An aspartate stands out on this face of ClpS, the ATP-dependent Clp protease adapter protein: its charge sits in a helix between a methionine and a phenylalanine. The binder is a nanobody, numbered sequentially along its chain. All structures are computed, and so is every verdict on whether a change strengthens, weakens or maintains binding.

Target: MSQHESDIDSQSDVVTKPEQAPEQAEVPLFHVVMHNDNFTTMDFVVFVLVEVFAHGMDKAVSLMMDIHRTGQAIVATLPKEIGEMKIAIVQEYAEEAEFPLLVTLERA

Starting nanobody: EVQLVESGGGVVQPGRSLRLSCAASGFNLRFNNMHWVRQAPGKGLEWIGNIFPGGYTEYNPSLKSLVTISRDDSTNTLYLQMNSLRAEDTAIYYCARVLHGMTIGSGEIYWGKGTLVTVSS

Structure prediction before any mutation:
């Protein structure tokens, strides 16, 4: 959902917008964070990044290496409800694959 | 218990096609990097190709036009389709499950029992 860029409303009073279609406030974004562990395979992580988060292969491999190297990586930045849905899908895949992959959500 | 059991080998004439199967138990093929490897008599191991989680495949360039790797997730079975077989394709064929964890130095390979393919007139 987008707002036209010239119309970033500040905390303005009623005078500036006497009648307006329901204004869509900018939706808060959350970081989806994927965490390293000792058991989840690199190939499974790449699979999830492509399948659930729609990354290209090169980006998915890069993110997987970041998780390995630094302990975690932000794999997407999404509205809360979308992030929660994708985390649930990841958790279902990880459970089926018997990997303890942890994915969390934090306010951006 | 992880097990890999290949089947479909036997004696075939040159020029024919053959499909090998690898039945997996104890894990889901769908989420694993699975390989086919062969060993001709008196030779070392030759990598044929692999299939990643998500279905992408890679092949040994020298064999790419002759082989296709696929899997059936509903039966947990990996396949190797081989076409235009030649005498030099005579080998024991193995499937393998390759586990490369995200920790440095981690890795395991689980091998199947192998199935013999003999290409002979």
């Amino acid at each position: 959902m987008s707002q036209h860029e010239s119309d970033i409303d500040s905390q303005s009073d009623v005078v500036t917008k006497p009648e307006q279609a329901p204004e869509q406030a900018e939706v808060p974004l959350f970081h989806v964070v994927m965490h390293n562990d000792n058991f989840t395979t690199m190939d499974f992580v790449v699979f999830v990044l492509v399948e659930v988060f729609a990354h290209g292969m090169d980006k998915a491999v890069s993110l997987m290496m970041d998780i390995h190297r630094t302990g975690q990586a932000i794999v997407a930045t999404l509205p809360k409800e979308i992030g929660e849905m994708k985390i649930a899908i990841v958790q279902e895949y990880a459970e089926e694959a018997e990997f303890p992959l942890l994915v969390t959500l934090e306010r951006a | 218990e992880v097990q890999l059991v290949e089947s479909g080998g036997g004696v075939v004439q040159p020029g024919r096609s053959l499909r090998l199967s690898c039945a997996a138990s104890g894990f889901n093929l769908r989420f694993n990097n699975m390989h086919w490897v062969r060993q001709a008599p008196g030779k070392g191991l030759e990598w044929i190709g692999n299939i990643f989680p998500g279905g992408y495949t890679e092949y040994n360039p020298s064999l790419k036009s002759l082989v296709t790797i696929s899997r059936d997730d509903s039966t947990n079975t990996l396949y190797l389709q081989m076409n235009s077989l030649r005498a030099e394709d005579t080998a024991i064929y193995y499937c393998a499950r390759v586990l490369h964890g995200m920790t440095i130095g981690s890795g395991e390979i689980y091998w199947g029992k192998g199935t013999l393919v003999t290409v002979s007139s």

Each candidate mutates the current lead, initially this starting nanobody.

## Candidate 1

Q: What does His100Leu in CDR3 do?

A: Predicted affinity is essentially unchanged, and the mutation is not kept. Both residues make a backbone-to-backbone hydrogen bond with target Met42, which needs no particular side chain.

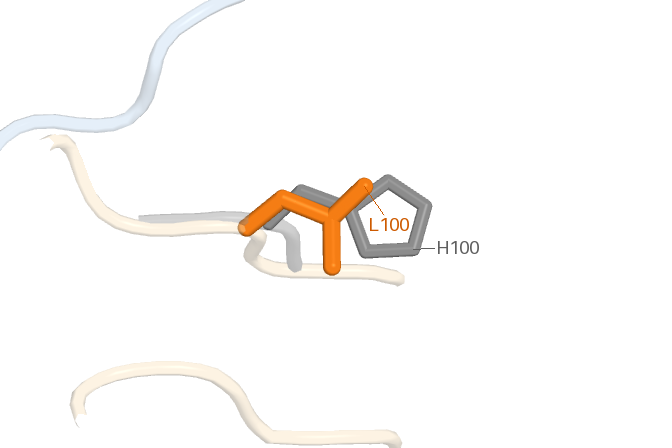
His100Leu, old side chain gray and new orange, with no target residue (blue elsewhere) near enough to draw. Throughout, dashed lines are the polar contacts of just the one model drawn; the text counts only contacts that most of the models share.

## Candidate 2

Q: How does Phe31Lys in CDR1 fare with Thr103Tyr in CDR3?

A: The pair is expected to reduce affinity. In the current lead, Phe31 nestles among target Phe44, Phe47, Tyr93, Glu96 and Ala97, while Thr103 meets target Asn38. The candidate cannot be placed reliably. Lysine seems ill suited to an aromatic pocket, but either mutation could be responsible.

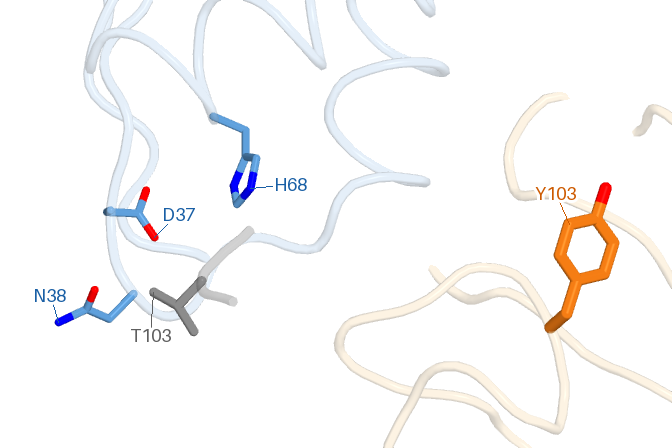
Thr103Tyr, overlaid on the earlier pose, with target Asp37, Asn38 and His68.

## Candidate 3

Q: What follows from Tyr56Trp in CDR2?

A: Predicted affinity holds steady, and tyrosine stays. Either ring rests against target Met57, so the larger one apparently adds little.

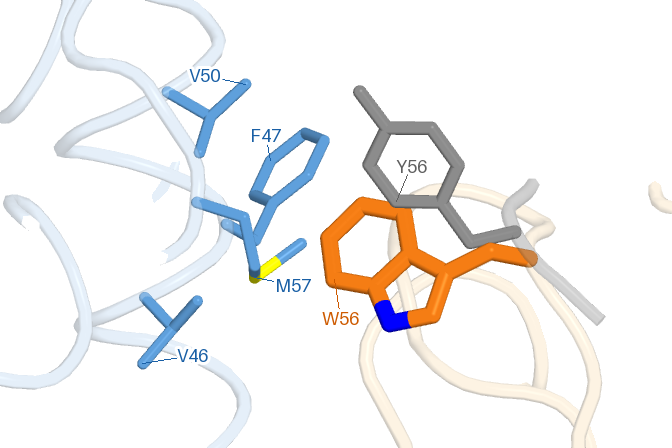
Tyr56Trp with target Val46, Phe47, Val50 and Met57.

## Candidate 4

Q: What about Phe31Trp in CDR1 with Gly54Pro in CDR2?

A: Predicted affinity decreases. Phe31 occupied the aromatic pocket and Gly54 grazed target Phe47, but their replacements have no dependable modelled position. Tryptophan may crowd the pocket, or proline may strain CDR2.

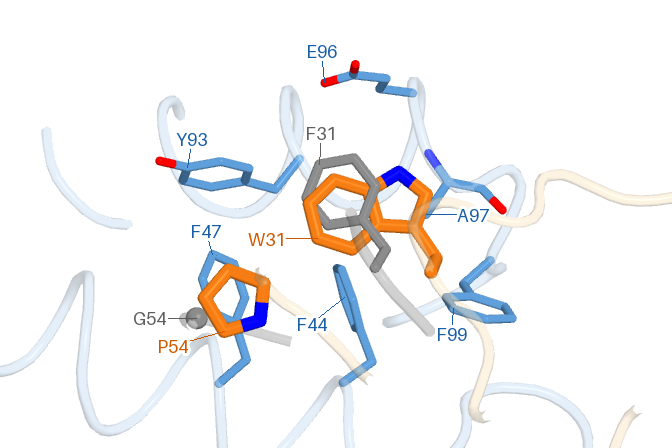
Phe31Trp and Gly54Pro with target Phe44, Phe47, Tyr93 and Phe99.

## Candidate 5

Q: What happens when Thr103Gly removes a CDR3 side chain?

A: Predicted affinity increases greatly, making this the current lead. Threonine lay against target Asn38, whereas the glycine backbone hydrogen-bonds to target Asn36 and the backbone of Asp37. Binder Ile104 takes over the Asn38 contact. Glycine's small size and flexibility probably let the two loops approach more closely.

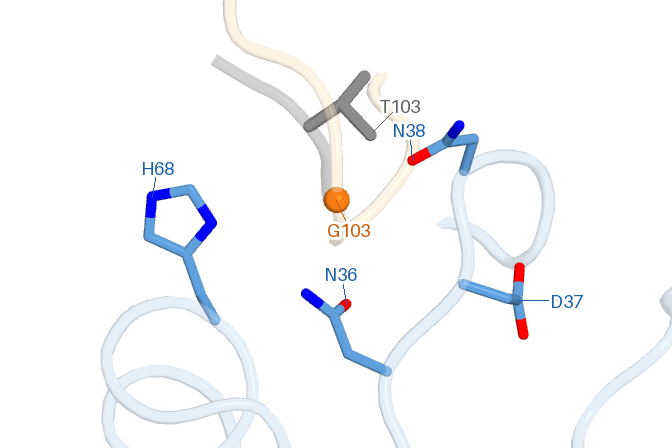
Thr103Gly with target Asn36, Asp37, Asn38 and His68.

## Candidate 6

Q: How does Phe31Met in CDR1 compare?

A: It is expected to reduce affinity. Methionine reaches the same five pocket residues, and binder Arg30 gains a salt bridge to target Glu96, so the contacts alone do not explain the loss. A rigid ring may suit the aromatic neighbours better than a flexible chain.

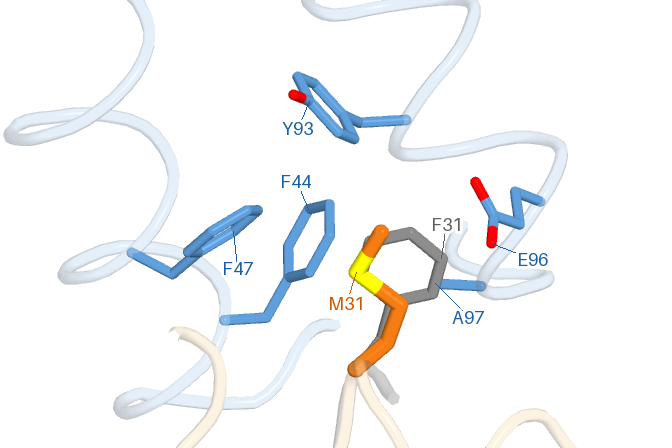
Phe31Met with target Phe44, Phe47, Tyr93, Glu96 and Ala97.

## Candidate 7

Q: What is the effect of Pro53Arg in CDR2?

A: Predicted affinity decreases sharply. Proline sat against target Asp43 and Phe47, and the arginine variant yields no trustworthy pose. Despite the nearby negative charge, a long cationic side chain may simply not fit.

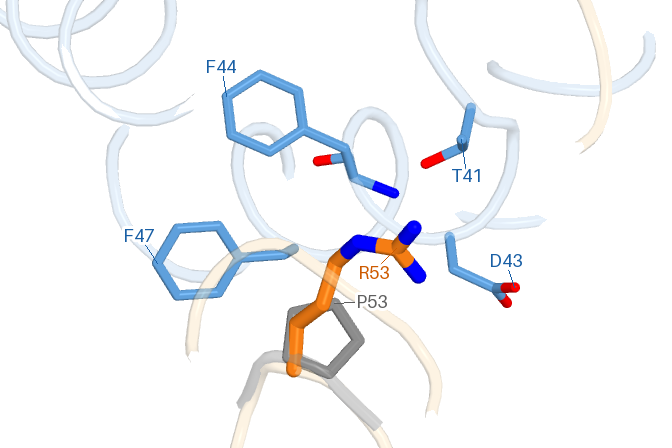
Pro53Arg, overlaid on the earlier pose, with target Thr41, Asp43, Phe44 and Phe47.

## Candidate 8

Q: What do Gly101Leu and Ile104Gly do together in CDR3?

A: They are expected to enhance affinity greatly, and both enter the current lead. Leu101, like the glycine before it, only skims target Asn38 through Met42. Position 104 gives up its Asn38 contact and just brushes target His68.

Binder Met102 now presses against target Met64 and His68 instead of Asn36, and Gly103 loses its hydrogen bond to Asn36. Better seating of Met102 may explain the gain, though neither mutation can be credited alone.

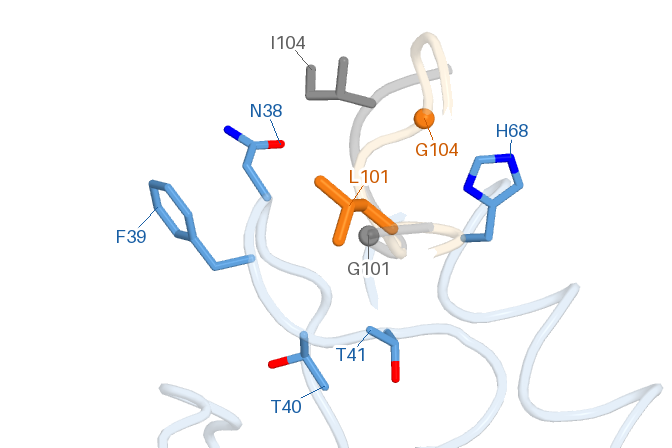
Gly101Leu and Ile104Gly with target Asn38 through Thr41 and His68.

## Candidate 9

Q: How do His100Ser and Leu101Tyr in CDR3 fare?

A: Predicted affinity decreases. Serine keeps the backbone bond to target Met42, and tyrosine makes firmer contact with target Phe39 and Thr41. However, binder Asn33 trades its side-chain hydrogen bond to target Asp43 for a backbone one, and binder Phe52 leaves Asp43 for target Met57. This rearrangement may outweigh the added packing.

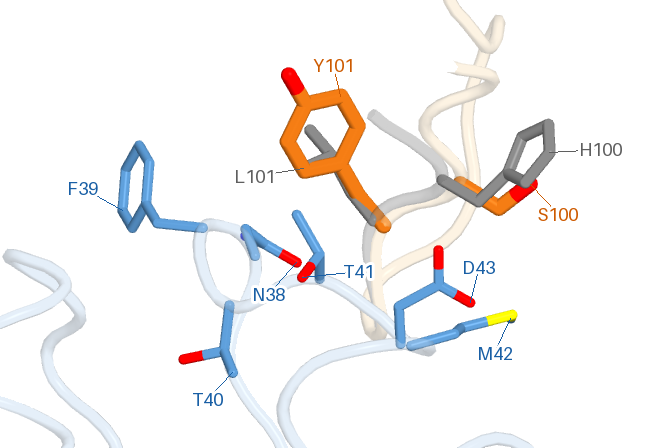
His100Ser and Leu101Tyr with target Asn38 through Asp43.

## Candidate 10

Q: What does Arg30Ser in CDR1 do?

A: Affinity is expected to stay similar, and arginine remains. It only grazed target Tyr93 and Glu96, and serine makes no lasting contact, suggesting a peripheral position.

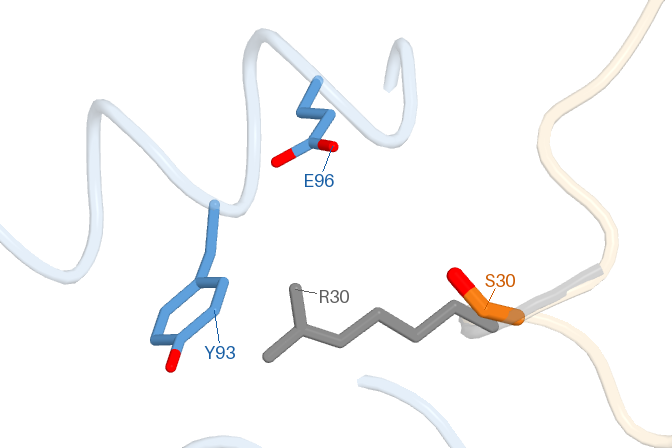
Arg30Ser with target Tyr93 and Glu96.

## Candidate 11

Q: What results from Met102Tyr in CDR3?

A: Predicted affinity decreases. Methionine lies in a pocket formed by target Thr40, Thr41, Met42, Val45, Met64, Ile67 and His68. Tyrosine adds a hydrogen bond to the backbone of target His35 but loses contacts that include both target methionines. A rigid, polar-tipped ring probably follows this largely hydrophobic pocket less well.

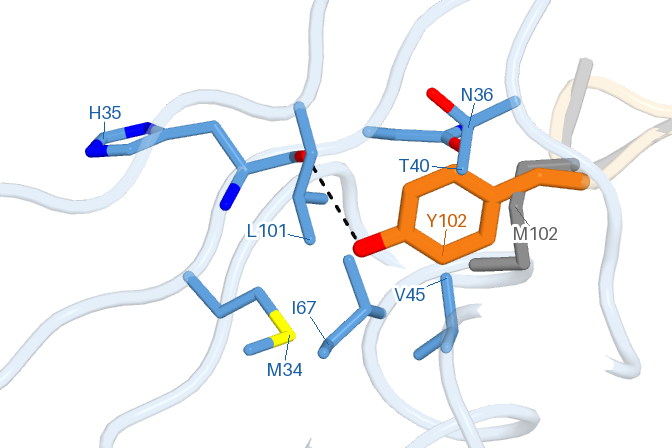
Met102Tyr with target His35, Asn36, Thr40, Val45 and Ile67.

## Candidate 12

Q: How does Phe52Ile in CDR2 compare?

A: It is expected to enhance affinity and joins the current lead. Phenylalanine leaned on target Asp43, which isoleucine scarcely reaches. No new contact explains the gain, but withdrawing a bulky nonpolar ring may leave the carboxylate better solvated.

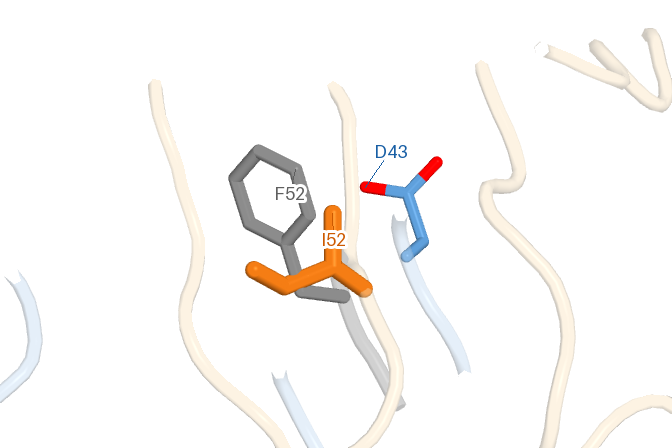
Phe52Ile with target Asp43.

## Candidate 13

Q: What happens with Phe31Val in CDR1?

A: Predicted affinity decreases steeply. Of the target's aromatic pocket, valine retains only Phe44, and binder Leu99 also loses target Thr41. Valine appears too short to fill the space.

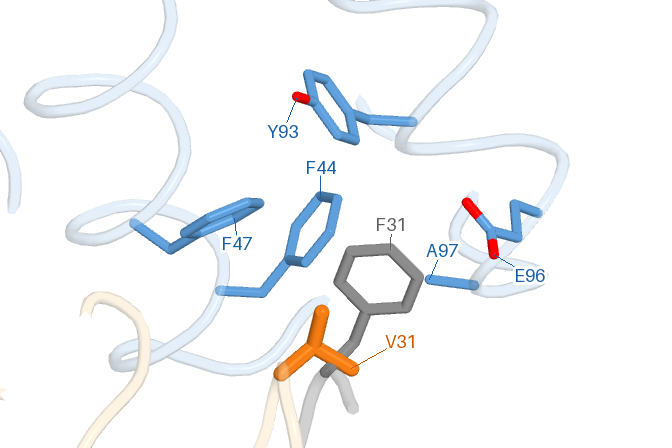
Phe31Val with target Phe44, Phe47, Tyr93, Glu96 and Ala97.

## Candidate 14

Q: What about Met102Leu with Gly103Pro in CDR3?

A: Together they are expected to reduce affinity greatly. Leucine keeps much of methionine's packing. Proline touches target Asp37 and Asn38 and gains a backbone bond to His68, but glycine's bond to the Asp37 backbone disappears. Proline's rigidity and missing amide hydrogen are plausible causes, although leucine may contribute.

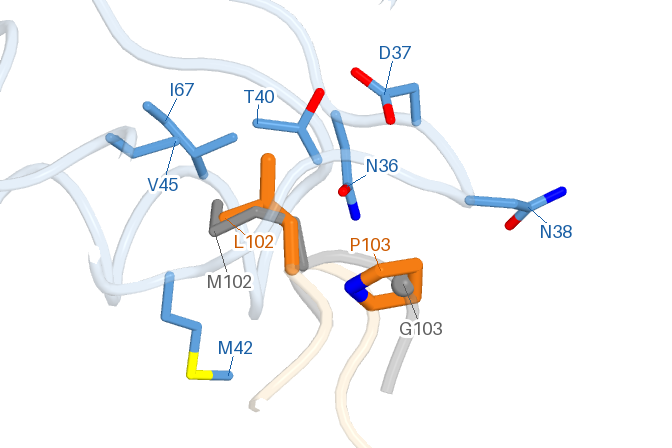
Met102Leu and Gly103Pro with target Asp37, Asn38, Met42, Val45 and Ile67.

## Candidate 15

Q: How do Asn28Asp in CDR1 and Leu101Asp in CDR3 fare?

A: Predicted affinity decreases markedly. Position 28 loses its faint contact with target Glu96, while Asp101 settles against target Asn38 and Phe39. Binder Leu99 and Met102 both lose target Thr41, and Met102 loses its hydrogen bond to target Asn36. Either new carboxylate may be repelled by this acidic site.

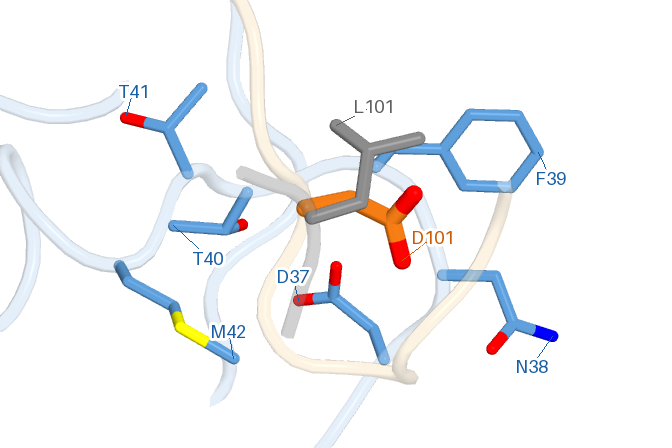
Leu101Asp with target Asp37 through Met42.

## Candidate 16

Q: What does Pro53Val in CDR2 do?

A: It is expected to reduce affinity substantially. Valine keeps target Phe47 but loses Asp43. Binder Tyr56 and Leu99 part from target Met57 and Thr41, although binder Asn28 gains a bond to the target's Glu96 backbone. As arginine also fared poorly, proline's compact ring probably sets the loop's shape.

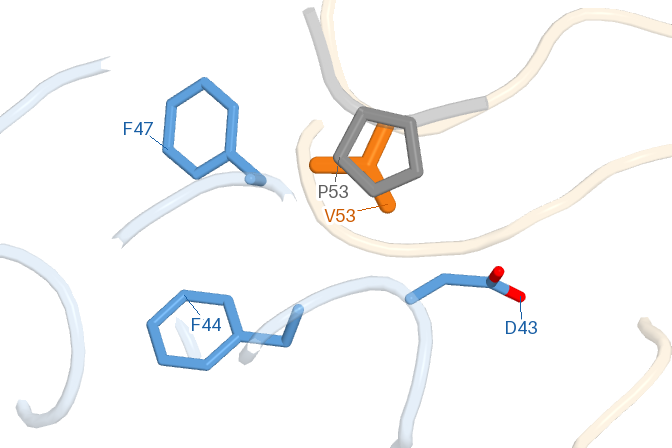
Pro53Val with target Asp43, Phe44 and Phe47.

## Candidate 17

Q: What follows from Leu99His in CDR3?

A: Predicted affinity is about the same, so leucine stays. Both side chains lie against target Thr41, whose methyl and hydroxyl groups may accommodate either kind of neighbour.

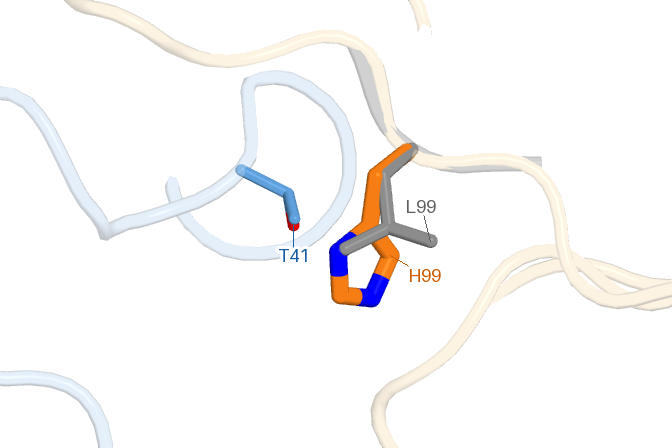
Leu99His with target Thr41.

## Candidate 18

Q: What is the effect of Gly54Asp in CDR2?

A: Predicted affinity decreases. Aspartate presses on target Phe47, which glycine hardly reached, and the current lead's salt bridge from binder Arg30 to target Glu96 is lost. Placing a charge against a nonpolar ring is probably costly.

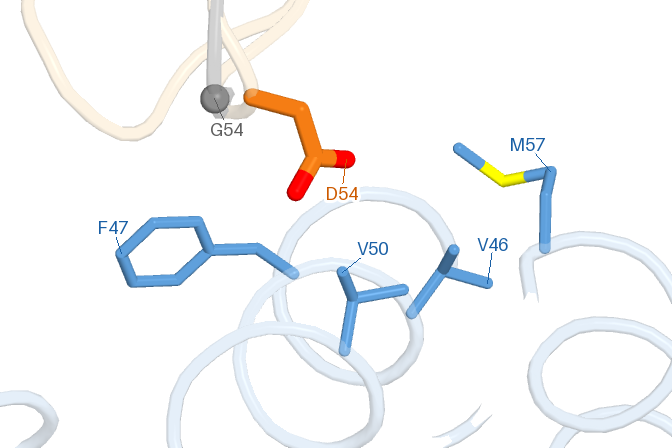
Gly54Asp with target Val46, Phe47, Val50 and Met57.

## Candidate 19

Q: How does Phe31Ile in CDR1 compare?

A: It is expected to reduce affinity greatly. Isoleucine touches only Ala97 in the target's aromatic pocket, and a new contact between binder Leu101 and target Thr41 does not compensate. As with valine, a branched hydrophobic group seems a poor substitute for a flat ring.

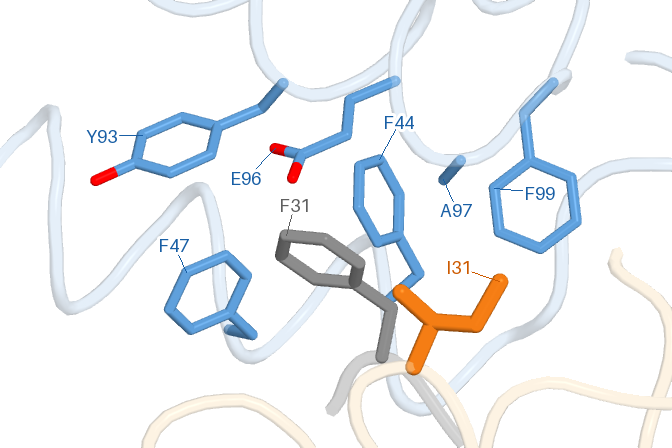
Phe31Ile with target Phe44, Phe47, Tyr93 and Ala97.

## What the predictions favor

Candidate 12 is the best overall. It carries Phe52Ile, Gly101Leu, Thr103Gly and Ile104Gly, with a confidently modelled interface and far higher predicted affinity than the start.

Final nanobody: EVQLVESGGGVVQPGRSLRLSCAASGFNLRFNNMHWVRQAPGKGLEWIGNIIPGGYTEYNPSLKSLVTISRDDSTNTLYLQMNSLRAEDTAIYYCARVLHLMGGGSGEIYWGKGTLVTVSS

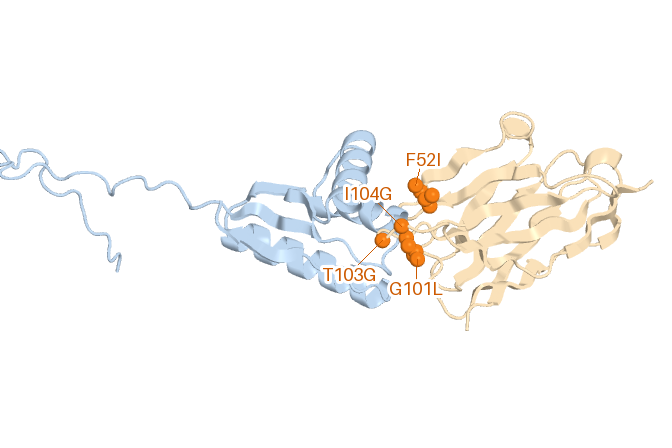
The final complex, target pale blue and binder pale orange, with side chains that differ from the start as orange spheres.

The predictions favor two hydrophobic anchors on the binder: Phe31 among target Phe44, Phe47 and Tyr93, and Met102 among target Met42, Val45, Met64 and Ile67. Backbone hydrogen bonds tie binder positions 100, 102 and 103 to target Met42, Thr40 and Asp37. Glycine is preferred at 103, and Leu101 with Gly104 is favored as a pair. Around target Asp43, the best arrangement has a hydrogen bond from binder Asn33, proline at 53 and isoleucine at 52.

Binder positions 30, 56, 99 and 100 tolerate the single substitutions tried. The predictions argue against aliphatic replacements at 31, tyrosine at 102, replacing Pro53 and aspartate at 54. On the weaker evidence of paired mutations, they also disfavor proline at 103 and added negative charge at 28 and 101.